# Editing a minibinder against a HicB family antitoxin

The target, a type II toxin-antitoxin system HicB family antitoxin from Planctomycetota (possibly one domain of it), has this sequence: MLAEAGRIASTYSYVVEPSEEAGGYFGRTLELPYVMGDGRTQEACIDSVREATICAIATMLERGESPPEGATSPRSEQVNIRLTAMERLRIDLEARRAGFRSVSDYIRTAALRGTD

The starting design is a minibinder of 91 residues: MNAVEALEALIKMMREVPSDFDRVKLMMQLRGYLGDFYPDPIRNGTDFGWLERLLRQINLHFGKFLREATEEARQEFISFLEKELAEVKAS

The site spans helices, strands and a loop of the target. The binder's second helix lies against a helical stretch from target E51 to R63 and reaches the loop at P33 and Y34. Its third helix covers target strand residues F26 and M36, amid the charged E17, E21, R28 and D38.

Every structure here is predicted, and every change in binding is a computational model's judgment of a predicted interface, not a measurement. Each trial edits the binder and is compared with the parent sequence, the best design up to that point.

## Trial 1: R67Q

With R67Q, the design ranks about level with the parent sequence, which stays. Binder R67, on the third helix, forms a salt bridge with target D38, whereas the neutral glutamine finds no lasting partner. Binder R31 meanwhile picks up contact with target C55. The bridge appears dispensable, perhaps because water competes well for these charged groups.

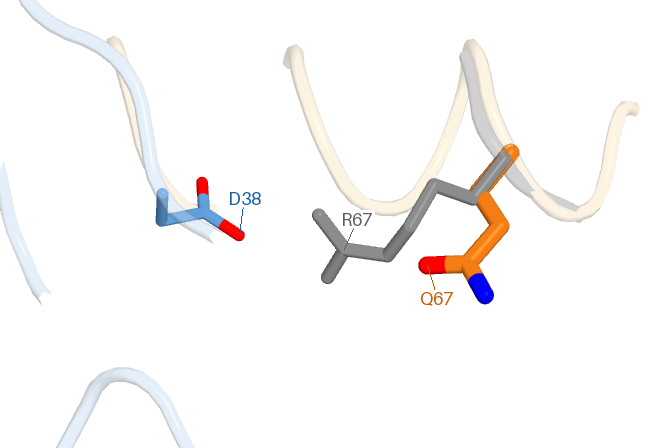
R67Q beside target D38, with the old side chain gray, the new one orange and target residues blue. The close-ups each come from a single predicted structure, whose polar contacts are dashed; the text follows the consensus of the predictions, so the two can differ.

## Trial 2: M28L

M28L ranks worse and is dropped. Binder M28, on the second helix, lies across target C55, A58 and E62, and its backbone hydrogen-bonds to T59. Leucine retains only C55. Although binder R31 gains contact with C55, it loses its hydrogen bond to the backbone of target M36, and binder V24 and M27 part from target L2 and A52, respectively. Leucine is hydrophobic too, so the likely fault is shape: its shorter, branched side chain cannot follow the surface as methionine does.

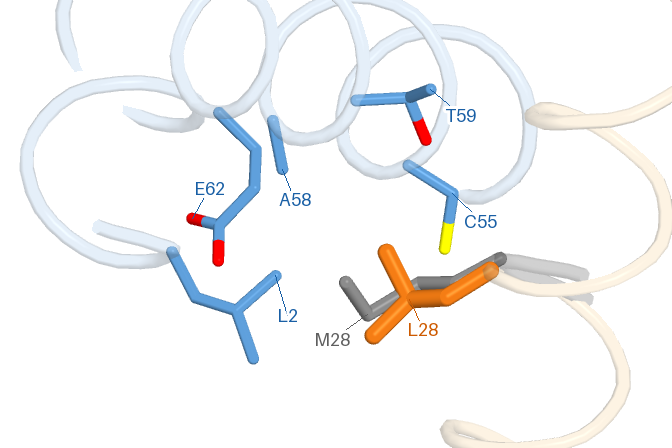
M28L with target L2, C55, A58, T59 and E62.

## Trial 3: G35F

G35F leaves the ranking essentially unchanged and is not kept. The binder's glycine, on the second helix, only grazes target Y34, while the new ring rests against target M60, R63 and E65. The backbone of binder G32 also gains a hydrogen bond to R63. However, binder R31 loses its bond to the target backbone, and binder R56 approaches the likewise positive target R28. Gains and costs may simply cancel.

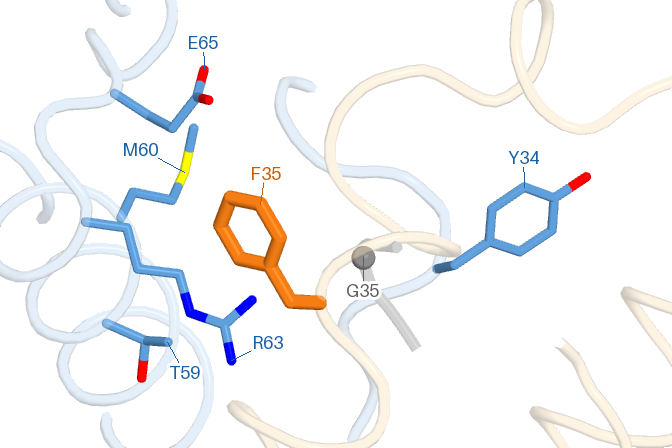
G35F with target Y34, T59, M60, R63 and E65.

## Trial 4: E52G

E52G makes the design less likely to bind, by the model, so the parent sequence stands. Binder E52, on the third helix, pairs with target R28, and glycine offers nothing in its place. Losing this salt bridge is the simplest explanation, though glycine's flexibility may also loosen the helix.

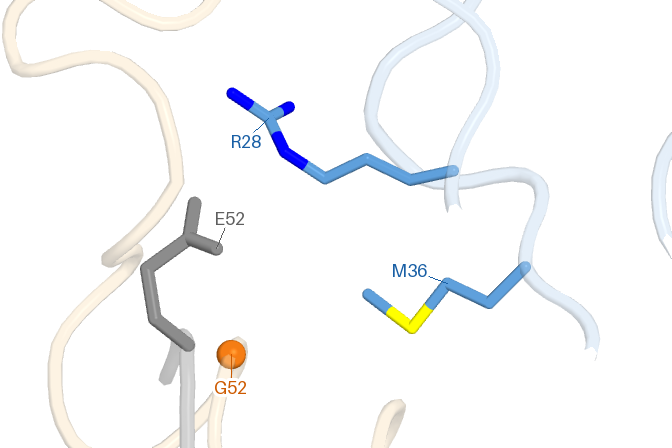
E52G with target R28 and M36.

## Trial 5: G32A, L55Y, R56N and R67P

Together, G32A, L55Y, R56N and R67P rank far worse and are discarded. The model cannot place this variant reliably, so only the old contacts are informative. Binder L55 sits against target M36, R56 bridges to target E17 while lying on F26, and R67 pairs with target D38. Binder G32 skims target T59 and R63. Asparagine lacks arginine's reach and charge, and proline can disrupt a helix, but no single edit can be blamed.

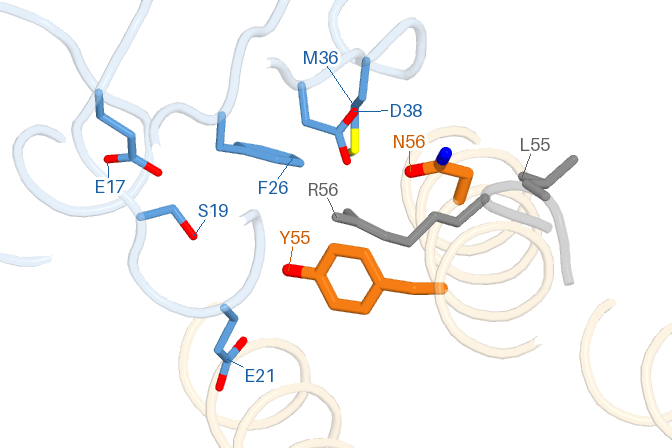
R56N and L55Y with target E17, S19, E21, F26, M36 and D38.

## Trial 6: R43E and E76A

The pair R43E and E76A ranks better and gives the new parent sequence. Binder R43, on the second helix, only brushes target G114, and the glutamate makes no persistent contact. Position 76, on the fourth helix, has none before or after. Binder R31 gains contact with target C55, but it also does so in trials 1 and 2 without an improvement. The contacts do not explain this result or separate the two edits.

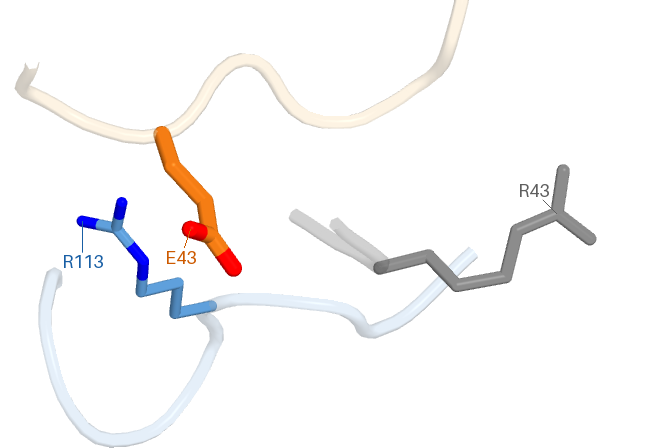
R43E with target R113, the earlier binder laid onto the variant's pose.

## Trial 7: M28W, D36T, E43W and L60R

A variant carrying M28W, D36T, E43W and L60R is far less likely to bind, by the model, and is set aside. Its placement on the target is uncertain. The edits replace the methionine lying along the target's helix, the aspartate paired with target R63, and the leucine nestled among target E21, A22, F26 and D38. Binder position 43 has no stable contact to lose. A rigid tryptophan at 28 or a charge at 60 could each fit poorly.

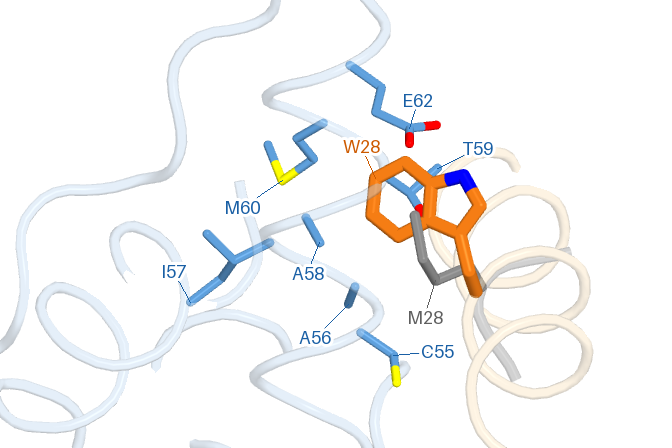
M28W with target C55, A56, I57, A58, T59, M60 and E62, the variant laid onto the earlier design's pose.

## Trial 8: M28S and R56M

Combining M28S with R56M ranks far worse, and neither edit is retained. The small, polar serine scarcely reaches target C55 and T59, and binder V24 and R31 lose their hold on target L2 and C55, respectively. Methionine at binder position 56 lies against target E21 and F26 but cannot form the salt bridge to E17. A new bridge from binder R53 to E21 evidently fails to compensate. Both helices give something up, so the cost may be shared.

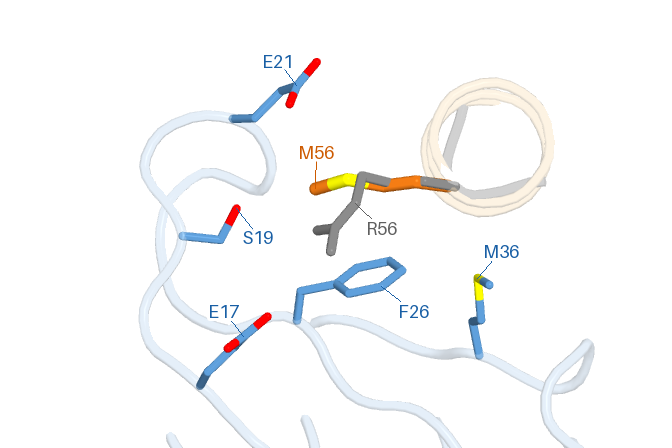
R56M with target E17, S19, E21, F26 and M36.

## Trial 9: G35W, Y38W, D40N and L60Y

The set G35W, Y38W, D40N and L60Y ranks far below the parent sequence and is rejected. No dependable complex emerges. In the parent sequence, binder Y38 rests on target P33 and Y34, G35 lies at the fringe of that loop, and L60 fills its niche by target F26. Binder D40 has no regular partner. Enlarging several interface residues at once may cause crowding, although trial 3 shows that position 35 can accept a ring.

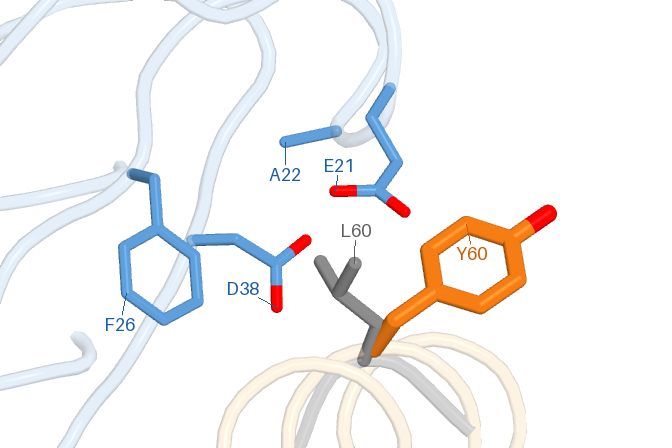
L60Y with target E21, A22, F26 and D38, the variant laid onto the earlier design's pose.

## Trial 10: G32D, L55R, R56L and Q57R

With G32D, L55R, R56L and Q57R, the model rates binding far less likely, and the parent sequence remains. The binding geometry is too uncertain to read. The edits put a charge where binder L55 meets the nonpolar target M36 and remove the charge that pairs with target E17. They also replace binder Q57, which hydrogen-bonds to target E21, and enlarge G32. Reversing the nonpolar and charged pattern at 55 and 56 is a plausible but unisolated cause.

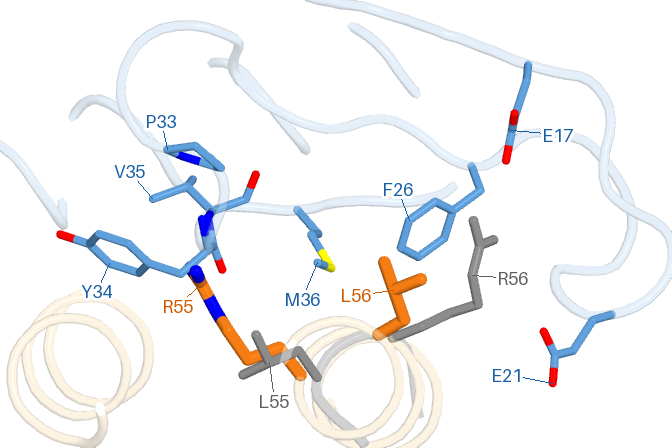
R56L and L55R with target E17, E21, F26, P33, Y34, V35 and M36, the variant laid onto the earlier design's pose.

## Trial 11: L60V

L60V ranks far worse and is not carried forward. Valine still touches target A22 and F26 but falls short of E21 and D38, and binder R31 loses contact with target C55. Valine is one carbon smaller, branches closer to the backbone and suits helices less well. Here a single edit bears the whole loss, suggesting that the niche needs leucine's size and shape, not just a nonpolar occupant.

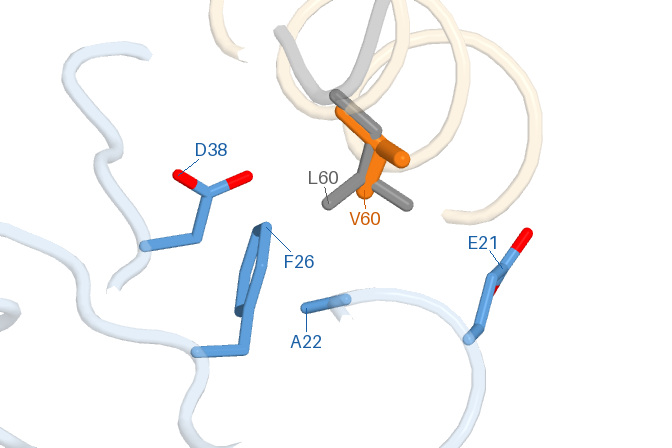
L60V with target E21, A22, F26 and D38.

## Trial 12: L34M, R56M, Q57S and N59F

L34M, R56M, Q57S and N59F together rank far worse and are abandoned. The model settles on no trustworthy arrangement. Binder L34 has only a glancing contact with target Y34, but the other edits alter the third helix's links to target E17, E21 and M36, the last through binder N59. Losing polar partners for both glutamates may matter, though the effects cannot be separated.

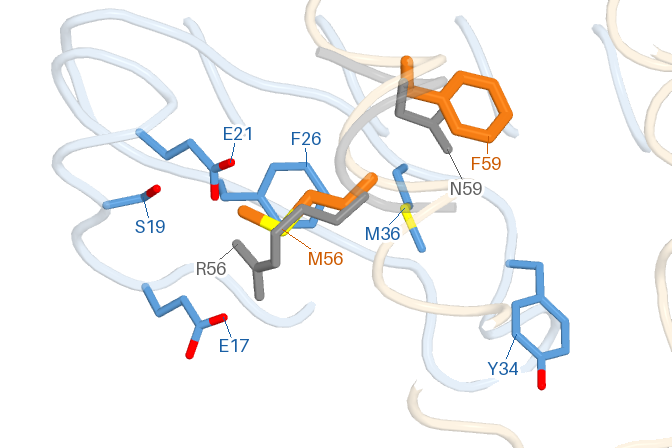
R56M and N59F with target E17, S19, E21, F26, Y34 and M36.

## Trial 13: M28R and L34F

M28R with L34F is far less likely to bind, by the model, and the parent sequence is kept. The binder's new arginine preserves the contacts with target C55, A58 and T59, adding a hydrogen bond to the A58 backbone and a salt bridge to E62. Binder G32 gains a backbone hydrogen bond to target R63. However, binder F34 makes no lasting contact, and Y38 slips off target P33. The contacts do not readily explain so large a fall. Shielding a charge from water may be costly, or the phenylalanine may disturb the fit at the loop.

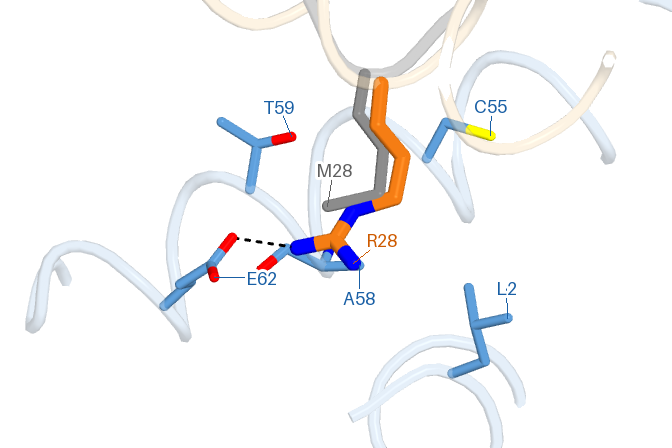
M28R with target L2, C55, A58, T59 and E62.

## Trial 14: R31Q

R31Q ranks better and becomes the parent sequence. Binder R31, on the second helix, hydrogen-bonds to the backbone of target M36 and lies against C55 and A56. Glutamine gives up that bond, keeps both neighbors and adds target V35, while binder M28 loses touch with target E62. These surroundings are largely nonpolar, so a shorter, uncharged side chain probably settles in at lower cost.

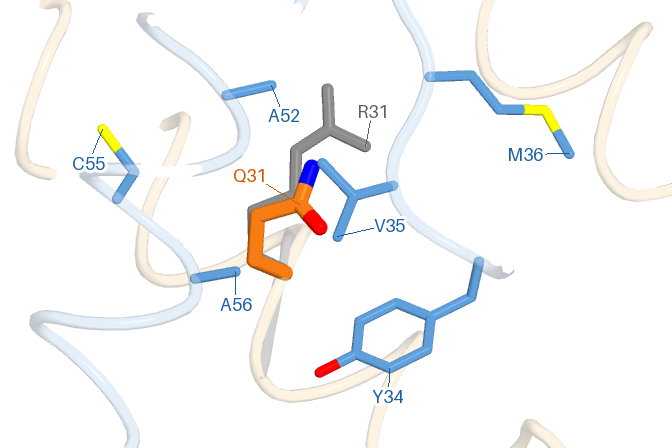
R31Q with target Y34, V35, M36, A52, C55 and A56.

## Trial 15: Q31V, D36W, Y38Q and R56L

The combination Q31V, D36W, Y38Q and R56L ranks far worse and goes no further. Valine retains target C55 and A56 but misses V35. Tryptophan merely grazes target R63, where aspartate forms a salt bridge, and glutamine at 38 keeps target Y34 but not P33. Leucine at 56 meets target E21 and F26 without bridging to E17. Binder L34 gains contact with target Y34, while L60 loses F26. The fall probably reflects several of these losses.

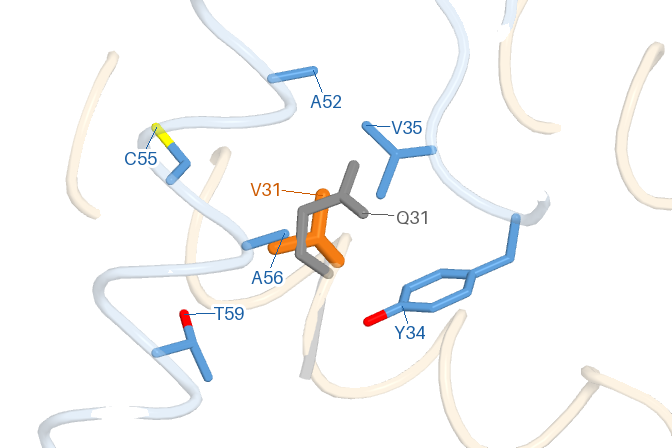
Q31V with target Y34, V35, A52, C55, A56 and T59.

## Trial 16: Q31D, G35T, E52T and L55Y

Applying Q31D, G35T, E52T and L55Y makes binding far less likely, by the model, and none is adopted. This variant cannot be positioned with any certainty. Aspartate brings a charge to the nonpolar patch around target V35, threonine at 52 cannot form the salt bridge to target R28, and tyrosine adds bulk by target M36. Threonine at 35 adds a branched side chain near target Y34. Any of these could contribute.

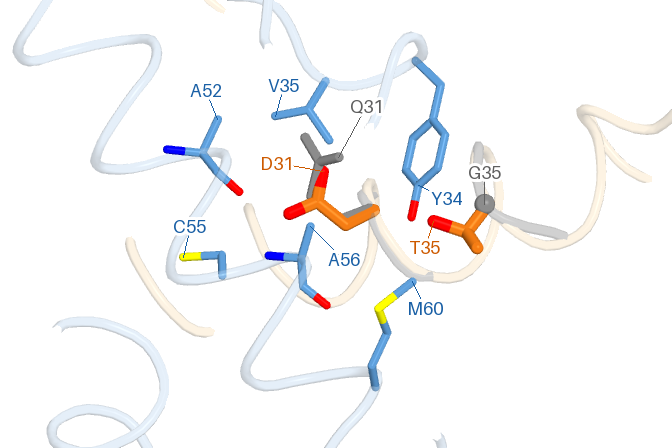
Q31D and G35T with target Y34, V35, A52, C55, A56 and M60, the variant laid onto the earlier design's pose.

## Trial 17: V24Y

V24Y ranks about the same, leaving the parent sequence in place. Binder V24, on the second helix, touches target L2. Tyrosine instead lies against target E51 and C55 and hydrogen-bonds to E51, while binder M28 regains target E62. The position seems tolerant, exchanging one set of contacts for another of similar worth.

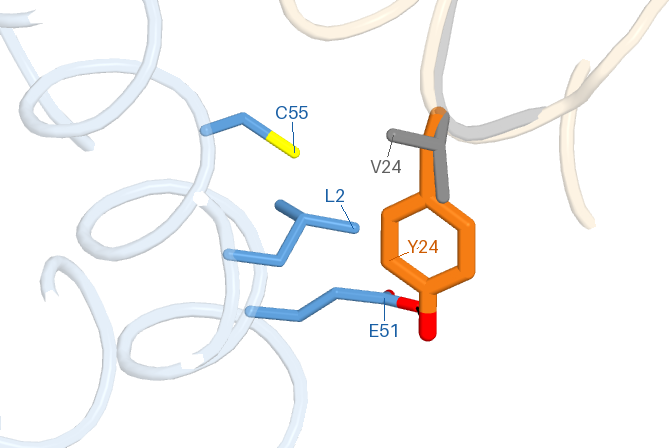
V24Y with target L2, E51 and C55.

## Trial 18: L30F, P41A, F48P and Q57K

With L30F, P41A, F48P and Q57K, the design ranks better, and all four edits are kept. Lysine at binder position 57 turns a hydrogen bond with target E21 into a salt bridge, a natural match for that acidic residue. The other edited positions have no persistent target contact before or after, but could affect how the binder's helices sit. Binder L34 now rests on target Y34, while R56 comes near the positive target R28. The new bridge is an appealing explanation, but no variant tests it alone.

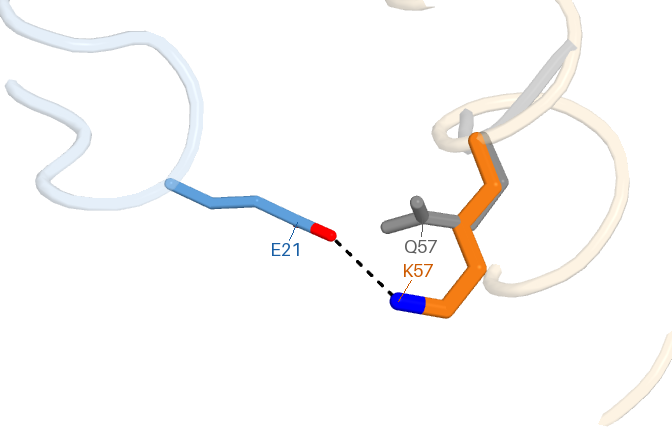
Q57K with target E21.

## The resulting design

The best design overall carries L30F, R31Q, P41A, R43E, F48P, Q57K and E76A. It ranks far better than the start, and its interface is predicted with confidence.

Its sequence is: MNAVEALEALIKMMREVPSDFDRVKLMMQFQGYLGDFYPDAIENGTDPGWLERLLRKINLHFGKFLREATEEARQAFISFLEKELAEVKAS

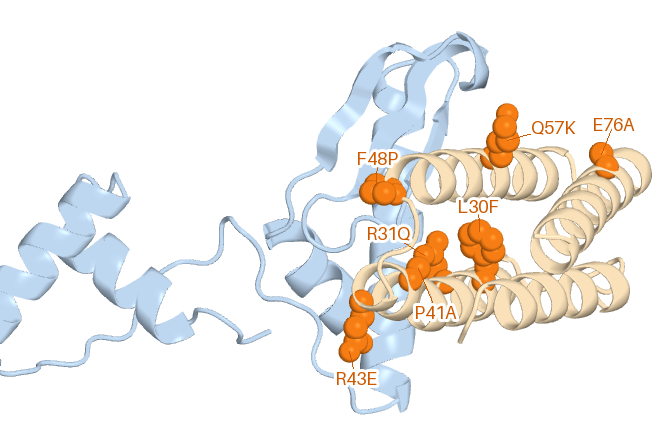
The whole final complex, with the target pale blue, the binder pale orange and side chains that differ from the start as orange spheres.

## What this target wants from a binder

Along the target's helix, the predictions favor a long, flexible, nonpolar side chain at binder position 28, where no replacement tried matches methionine. At 31 they prefer neutral glutamine to arginine against target V35 and A56. Binder M27 adds packing on target A52 and C55, while L34 and Y38 cover the target's loop.

Over the strands, the predictions favor leucine at binder position 60 and glutamate at 52, opposite target R28, both supported by single edits. The best design also holds binder L55 and N59 against target M36, and sets R56 and K57 opposite target E17 and E21, though the evidence here comes from combined edits. Binder R23 and D36 pair with target E51 and R63, but neither is tested alone. Positions 24, 35 and 67 each tolerate a substitution without gain.

The predictions argue against shortening the side chains at binder positions 28 and 60, replacing E52 with glycine, or changing several established contacts at once. They also caution that extra hydrogen bonds and salt bridges need not improve a design, and that around target C55 and F26, close fit seems to count for more.